A nanobody against FMN reductase (NADH) RutF

The starting design was a 123-residue nanobody with this sequence: QVQLQESGGGLVQPGGSLRLSCAASGFTFSDGIMNWVRQAPGEGREWVSSIFLTDGKTYYADSVKGRFTIARDNVKNTLYLLMDSLKSDDTAVYYCARRTGIYPRKFEDYDSWGQGTQVTVSS

Its target was RutF: MALADHASDTMTALATASEDDVFAIPTVEKQVYRDGMARLAAAVNIITSTGEGGWVGFTASAVTSVTDSPATLLVCVNKGVQAHATLSANRILCVNTVAGPHEDLAMAFAGGSKDMATRFAGAEWTTMVTGAPVLEGAAVAFDCRVSNIMSGASHDVFFCEVLAVRHSPEADALVYHARKFHRLS

Computed backbone of the complex, before any changes:
């Protein structure tokens, strides 16, 4: 390479190259990201736990398998949701993947009731091993202990070791895609 | 810029009815979720009802099911809350608000809020 012919061309080339640097590119606008994520079809989950103040829960889609050795999933939790403090302190949770009839329940856990007990009144709940509430009739429920929390700016990532699994074989799935609910039978 | 303006609040007796309106400008009713959220004196905000702009499906808090109806008029870009069988517990400022998705965020993170309209239910 010619040394960019001379210092002036080198400085101009470096300025142009820095604009092409992947690590200098700003992230997409918030609405562009949200529109893209709306196209990423996802199961609908209700994350539940229990603590000193009773049962807590919220609707989430940011759940995925990490590994089966040991059985581990992750949940992304907004630091501002009411349940975050309980999850951080007690280190237990259940992931309740909801079935087709649970649209109203999912909205109740998404909508922000002033009384957490009111959210739970719309369904039947039991427990498995941690004491976290388990949704009767869920497509699947994963009862977990939290093994690690990775802190982010707006969200924490909870790594959860799965201690028990229960599923309802006749349950259809509820999927969120293109900003609407879909039942998969 | 999205702007939301509520109207239709007022004083009603228990058992009465009221219709709230929310006029929207700066977007068309084609994307997102429109919501009614209320705040009683000295309390936090409470979600009341939602309508999905994509398919018109409606959802209600258990405290208002069977008494309240959310509706929209896409031609007028207006959201409504029809409130029947009002109780003293329904006394609150009612806000119209827009959000993009179903996943929980702080109320401060909603895309747009109206100024609110006062509903007072007293004998």
């Amino acid at each position: 390479m010619a040394l960019a012919d001379h210092a002036s061309d080198t400085m101009t080339a470096l300025a142009t190259a820095s604009e092409d640097d992947v690590f200098a590119i700003p992230t997409v606008e918030k609405q562009v990201y949200r529109d893209g994520m709306a196209r990423l079809a996802a199961a609908v989950n209700i994350i539940t736990s229990t603590g000193e103040g009773g049962w807590v829960g919220f609707t989430a889609s940011a759940v995925t398998s990490v590994t089966d050795s040991p059985a581990t999933l992750l949940v992304c939790v907004n630091k501002g949701v009411q349940a975050h403090a309980t999850l951080s302190a007690n280190r237990i949770l259940c992931v309740n993947t909801v079935a087709g009839p649970h649209e109203d329940l999912a909205m109740a856990f998404a909508g922000g009731s002033k009384d957490m007990a009111t959210r739970f009144a719309g369904a039947e709940w039991t427990t498995m091993v941690t004491g976290a509430p388990v949704l009767e009739g869920a497509a699947v429920a994963f009862d977990c202990r939290v093994s690690n929390i990775m802190s982010g700016a707006s969200h924490d990532v909870f790594f959860c070791e799965v201690l028990a699994v229960r599923h309802s074989p006749e349950a259809d799935a509820l999927v969120y895609h293109a900003r609407k609910f879909h039942r998969l039978s | 810029q999205v702007q939301l303006q509520e109207s239709g609040g007022g004083l009603v007796q228990p058992g009465g009815s009221l219709r709230l309106s929310c006029a929207a400008s700066g977007f068309t009713f084609s994307d997102g979720i429109m919501n009614w959220v209320r705040q009683a004196p000295g309390e936090g905000r409470e979600w009341v009802s939602s309508i999905f702009l994509t398919d018109g499906k409606t959802y209600y808090a258990d405290s208002v099911k069977g008494r309240f109806t959310i509706a929209r008029d896409n031609v007028k870009n207006t959201l409504y809350l029809l409130m029947d069988s009002l109780k003293s517990d329904d006394t609150a400022v009612y806000y119209c608000a827009r959000r993009t998705g179903i996943y929980p965020r702080k109320f401060e993170d909603y895309d747009s809020w109206g100024q609110g309209t006062q509903v007072t239910v007293s004998s």

Numbering runs sequentially along each chain and follows no antibody scheme. The nanobody's CDR2 lay across target Glu103, Met107 and Phe181, CDR1 reached target Arg179, and CDR3 spread from target Arg34 to the stretch from Thr59 to Ser61. Nothing was measured; all structures and effects on binding were computed. Every replacement below was in the nanobody.

1. Replacing aspartate 31 with phenylalanine made predicted binding far weaker than in the starting design, which was retained. In CDR1, Asp31 had formed a salt bridge with target Arg179, despite the like charge of target Asp35 nearby. The variant could not be placed reliably, so losing that charge pairing is only a likely explanation.

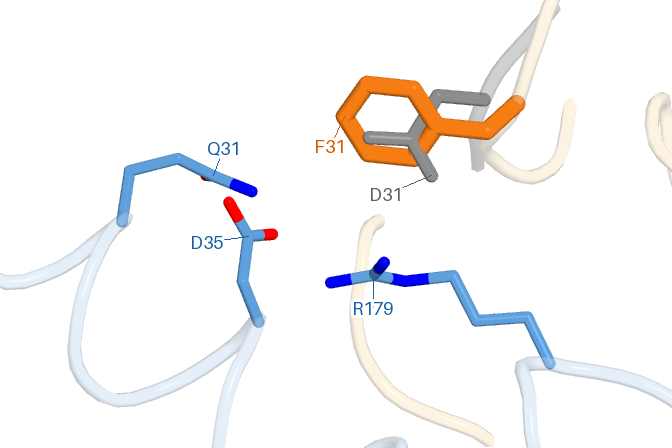
Aspartate 31 (gray) to phenylalanine (orange), overlaid on the earlier pose, with target Gln31, Asp35 and Arg179 in blue. Each close-up shows one of several predicted models, with close polar atoms joined by dashes; only those that persist from model to model count as bonds in the text.

2. Tyrosine 59 to alanine was predicted to be strongly affinity-reducing and was dropped. This CDR2 tyrosine had hydrogen-bonded to target Glu103 and rested against Asp104, Met107 and Phe181. No dependable pose emerged for the variant, but a methyl group presumably could replace neither ring nor hydroxyl.

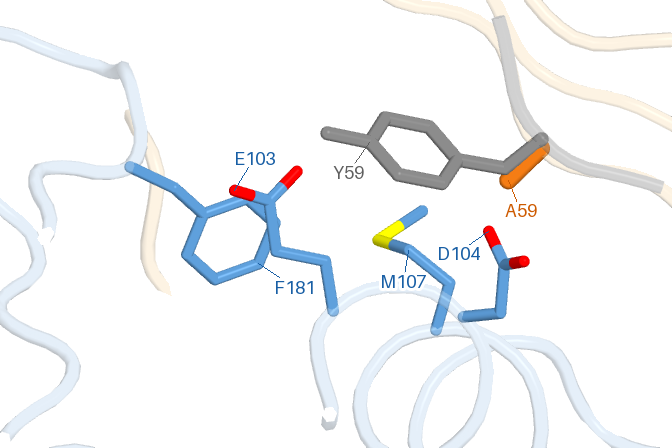
Tyrosine 59 to alanine, overlaid on the earlier pose, with target Glu103, Asp104, Met107 and Phe181.

3. For the threonine 100 to glutamine variant, predicted affinity rose, making it the best design so far. In CDR3, Thr100 had touched target Arg34 and bonded through its backbone to target Arg179. The longer glutamine instead hydrogen-bonded to target Gln31, which may have helped. Elsewhere, binder Tyr60 gained a backbone hydrogen bond to target Asp104, while binder Asp111 lost its salt bridge with Arg34.

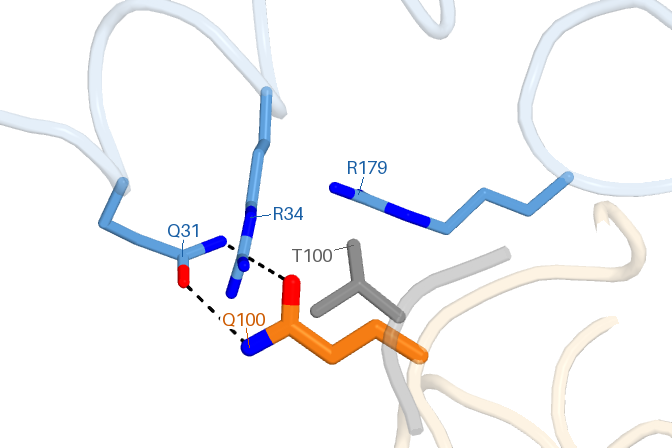
Threonine 100 to glutamine, with target Gln31, Arg34 and Arg179.

4. Tyrosine 59 to tryptophan, with tyrosine 103 to isoleucine in CDR3, made modelled binding weaker, and neither was kept. Tryptophan covered the same residues but lacked the hydrogen bond to target Glu103. Isoleucine stayed against target Thr59, Ala60 and Ser61 but did not reach Tyr176. Either loss could have mattered.

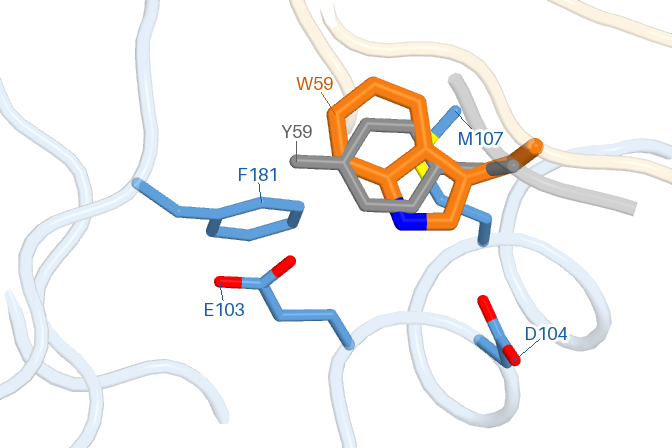
Tyrosine 59 to tryptophan, with target Glu103, Asp104, Met107 and Phe181.

5. Proline 104 to threonine was computed to be roughly affinity-neutral, so proline stayed. Its ring had leaned on target Ala110, whereas threonine found no lasting partner, suggesting that this CDR3 contact contributed little.

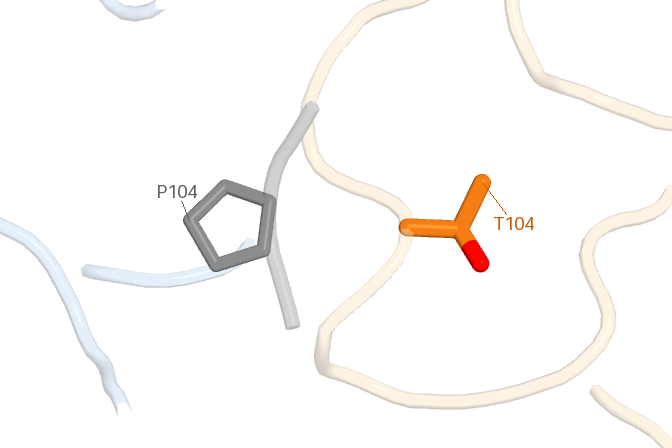
Proline 104 to threonine, with the old binder overlaid on the new pose and no target residue near enough to draw.

6. For the arginine 105 to glycine variant, expected affinity rose, and glycine was carried forward. Arginine had only grazed target Asn78, and glycine only grazed Asn78 and Val81, so the contacts did not explain the gain. Shedding bulk or positive charge may have let CDR3 settle more easily.

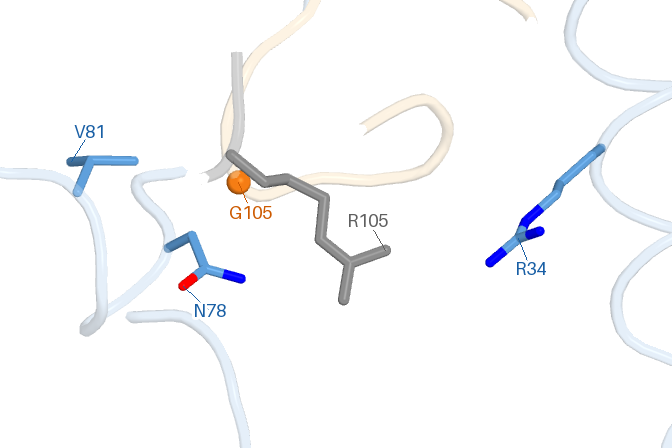
Arginine 105 to glycine, with target Arg34, Asn78 and Val81.

7. Glutamine 100 back to threonine, with lysine 106 to aspartate, made predicted binding stronger, and both were kept. Threonine preserved the hydrogen bond to target Gln31 and the backbone bond to Arg179, while trading a side-chain bond to Arg179 for one to Arg34. Binder position 106 made only glancing contacts before and after. The pose shifted, and binder Asp31 and Lys57 gained salt bridges with target Arg179 and Glu103, respectively. Neither replacement could be credited alone.

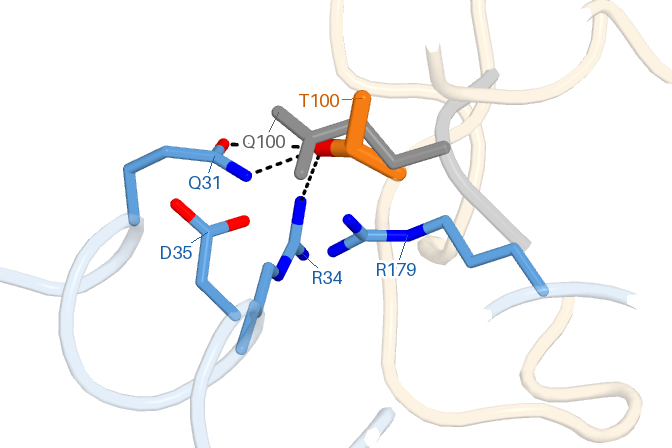
Glutamine 100 to threonine, with target Gln31, Arg34, Asp35 and Arg179.

8. Tyrosine 103 to proline, with proline 104 to serine, was predicted to be affinity-enhancing and gave the best design so far. Tyrosine had lain against target Val44, Thr59 and Tyr176; the compact proline kept Tyr176 and met Met107, a plausible nonpolar match. Serine, like the proline before it, only brushed the target. Binder Asp31 and Thr54 also gained packing against target Arg179, so the pair's benefit may have been partly indirect.

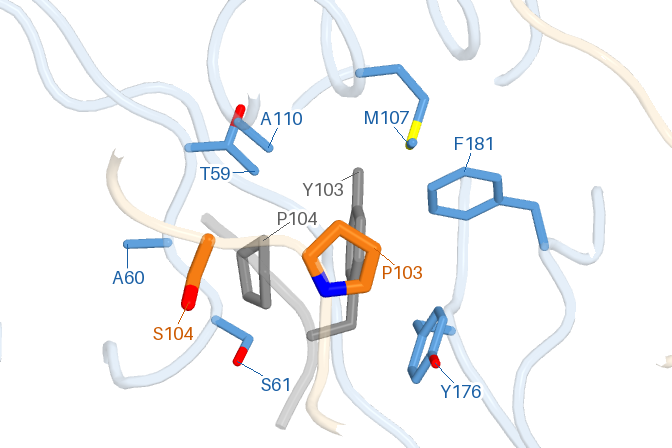
Tyrosine 103 to proline and proline 104 to serine, with target Thr59, Ala60, Ser61, Met107, Ala110, Tyr176 and Phe181.

9. For the variant combining serine 50 to alanine with glycine 105 to leucine, computed affinity fell, and both were dropped. CDR2 position 50 skimmed target Met107 either way. Leucine reached target Asn78, Val81 and His155, but the backbone hydrogen bond that glycine by now made with target Thr59 disappeared, as did contacts from binder Asp106 and Glu108. Added bulk may have displaced the loop, though this was not tested alone.

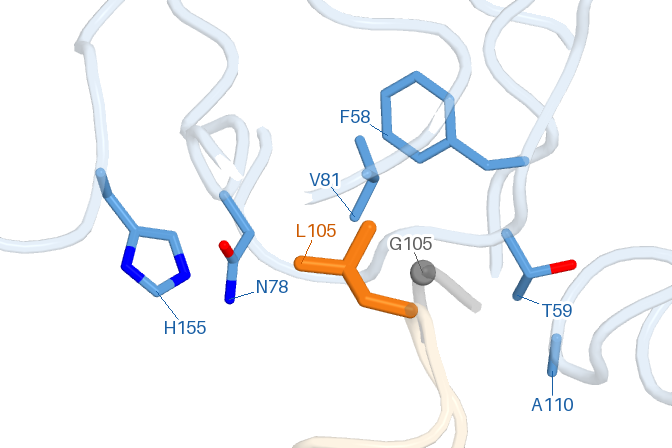
Glycine 105 to leucine, with target Phe58, Thr59, Asn78, Val81, Ala110 and His155.

10. Tyrosine 59 to isoleucine made modelled binding weaker, so tyrosine stayed. Isoleucine still touched target Asp104 and Met107 but lost Glu103 and Phe181, and binder Thr54 and Arg99 lost hydrogen bonds to the target backbone. Hydrophobicity alone apparently did not satisfy this partly acidic patch.

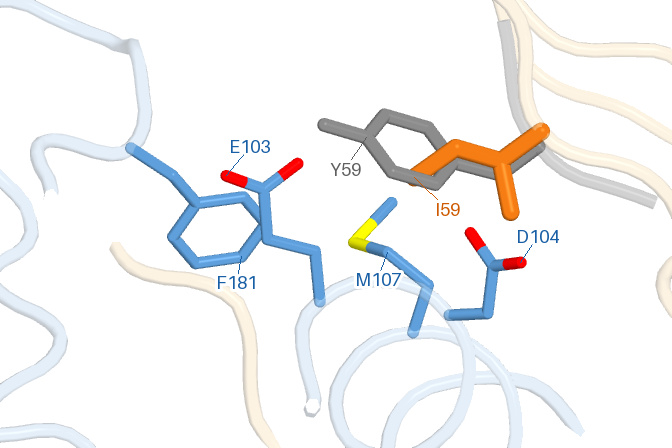
Tyrosine 59 to isoleucine, with target Glu103, Asp104, Met107 and Phe181.

11. Tyrosine 59 to arginine, with proline 103 to aspartate, was predicted to be strongly affinity-reducing and was discarded. Arginine formed a salt bridge with target Asp104 but gave up Glu103 and Phe181. Aspartate left target Met107 and Tyr176 for Ala60 and a hydrogen bond to Ser61. The pose moved, and binder framework residue Trp47 lost its packing against target Met107 and Gly111 and its backbone bond with Gly112. The new polar contacts seemingly could not offset these losses.

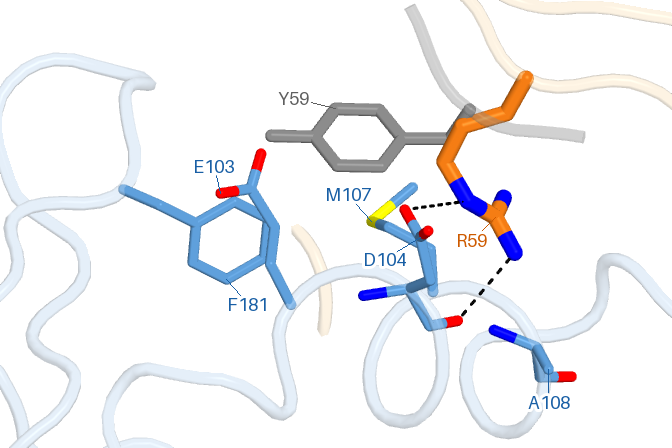
Tyrosine 59 to arginine, with target Glu103, Asp104, Met107, Ala108 and Phe181.

12. For the variant pairing tyrosine 59 to arginine with isoleucine 102 to asparagine, expected affinity fell, and neither was kept. Arginine formed salt bridges with target Glu103 and Asp104 but left Met107 and Phe181. In CDR3, asparagine held on to target Tyr176 and exchanged contact with Ser61 for a hydrogen bond to the Met37 backbone. Charge pairing may have been a poor substitute for aromatic packing, although asparagine could also have contributed.

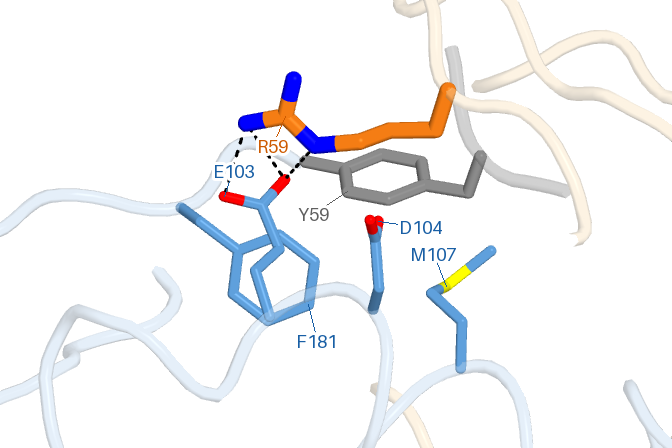
Tyrosine 59 to arginine, with target Glu103, Asp104, Met107 and Phe181.

13. Serine 50 to aspartate left predicted binding about the same and was not adopted. Aspartate sat more closely against target Met107. The backbones of binder Glu108 and Tyr110 gained hydrogen bonds to target Arg34, while binder Lys65 lost its salt bridge with target Asp104. Gains and losses may have cancelled.

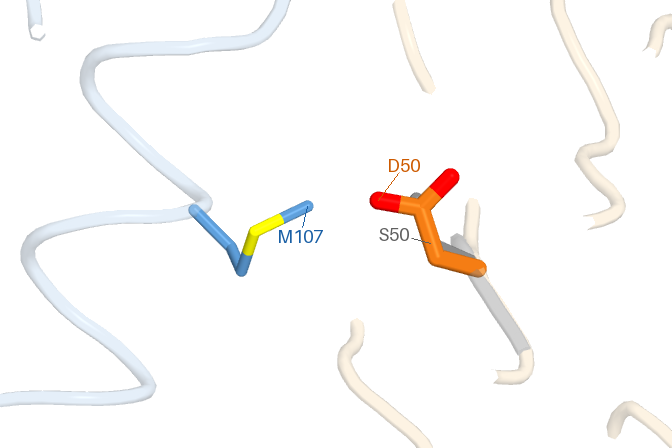
Serine 50 to aspartate, with target Met107.

14. Serine 104 to threonine, with aspartate 106 to leucine, was computed to be affinity-reducing, and both were dropped. Binder position 104 remained peripheral. Asp106 had by now settled against target Val81, with a hydrogen bond to the Gln82 backbone and a salt bridge to Arg119. Leucine kept none of these, and the pose shifted. Losing the carboxylate was the likelier cause, but it was not isolated.

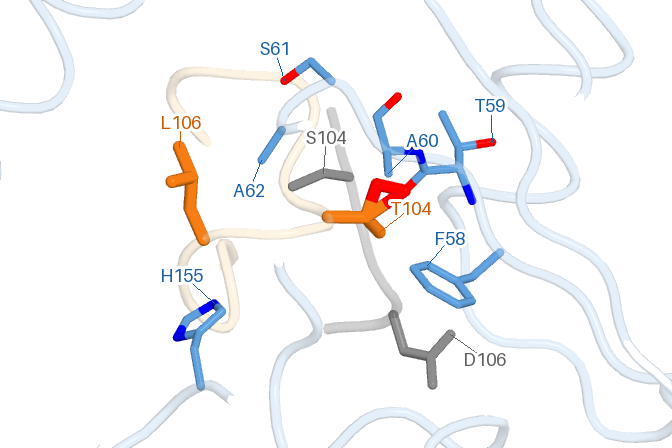
Aspartate 106 to leucine and serine 104 to threonine, the old binder overlaid on the new pose, with target Phe58, Thr59, Ala60, Ser61, Ala62 and His155.

15. For the phenylalanine 52 to aspartate variant, predicted affinity fell far below that of the best design so far, and phenylalanine stayed. Its CDR2 ring had lain against target Met107, Arg179, Lys180 and Phe181, whereas aspartate scarcely reached Arg179 and Lys180. Binder Asp55 gained a salt bridge with Lys180, but binder Asp31 and Thr54 lost their bonds to Arg179. Despite its basic residues, this patch appeared to need a broad nonpolar face.

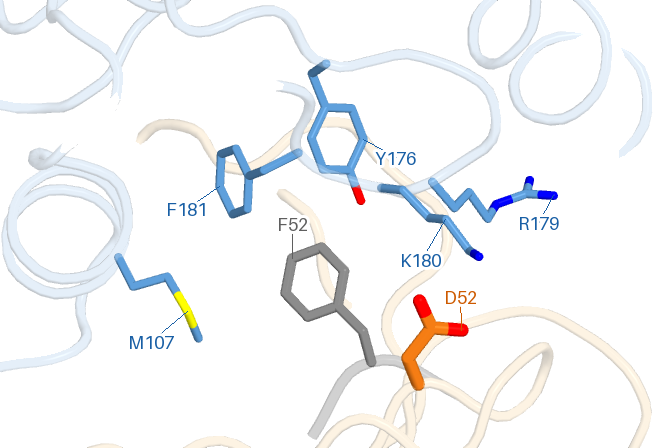
Phenylalanine 52 to aspartate, with target Met107, Tyr176, Arg179, Lys180 and Phe181.

The best design overall was variant 8, which had a confidently modelled interface and was predicted to bind far better than the start. It differed from the start by tyrosine 103 to proline, proline 104 to serine, arginine 105 to glycine and lysine 106 to aspartate.

Its sequence was: QVQLQESGGGLVQPGGSLRLSCAASGFTFSDGIMNWVRQAPGEGREWVSSIFLTDGKTYYADSVKGRFTIARDNVKNTLYLLMDSLKSDDTAVYYCARRTGIPSGDFEDYDSWGQGTQVTVSS

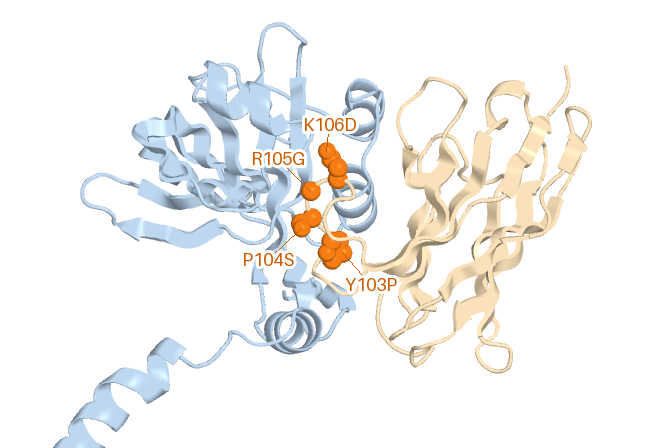
The whole final complex, with the target pale blue, the binder pale orange and side chains that differ from the start as orange spheres.

Against RutF, the predictions favored aromatic binder residues over target Met107 and Phe181: phenylalanine at 52, and tyrosine at 59, whose hydroxyl could also bond to target Glu103. They favored aspartate at 31, facing target Arg179. In CDR3 they favored a hydrogen-bonding side chain at 100, nonpolar Ile102 and Pro103 against target Tyr176, glycine at 105 beside the target Thr59 backbone, and aspartate at 106 near target Arg119, though the evidence for 102, 103 and 106 came only from paired replacements. Binder positions 50 and 104 tolerated the single replacements tried. The predictions argued against removing either aromatic ring, even for a complementary charge, against bulk at 105, and against exchanging the acids at 31 or 106 for hydrophobic side chains.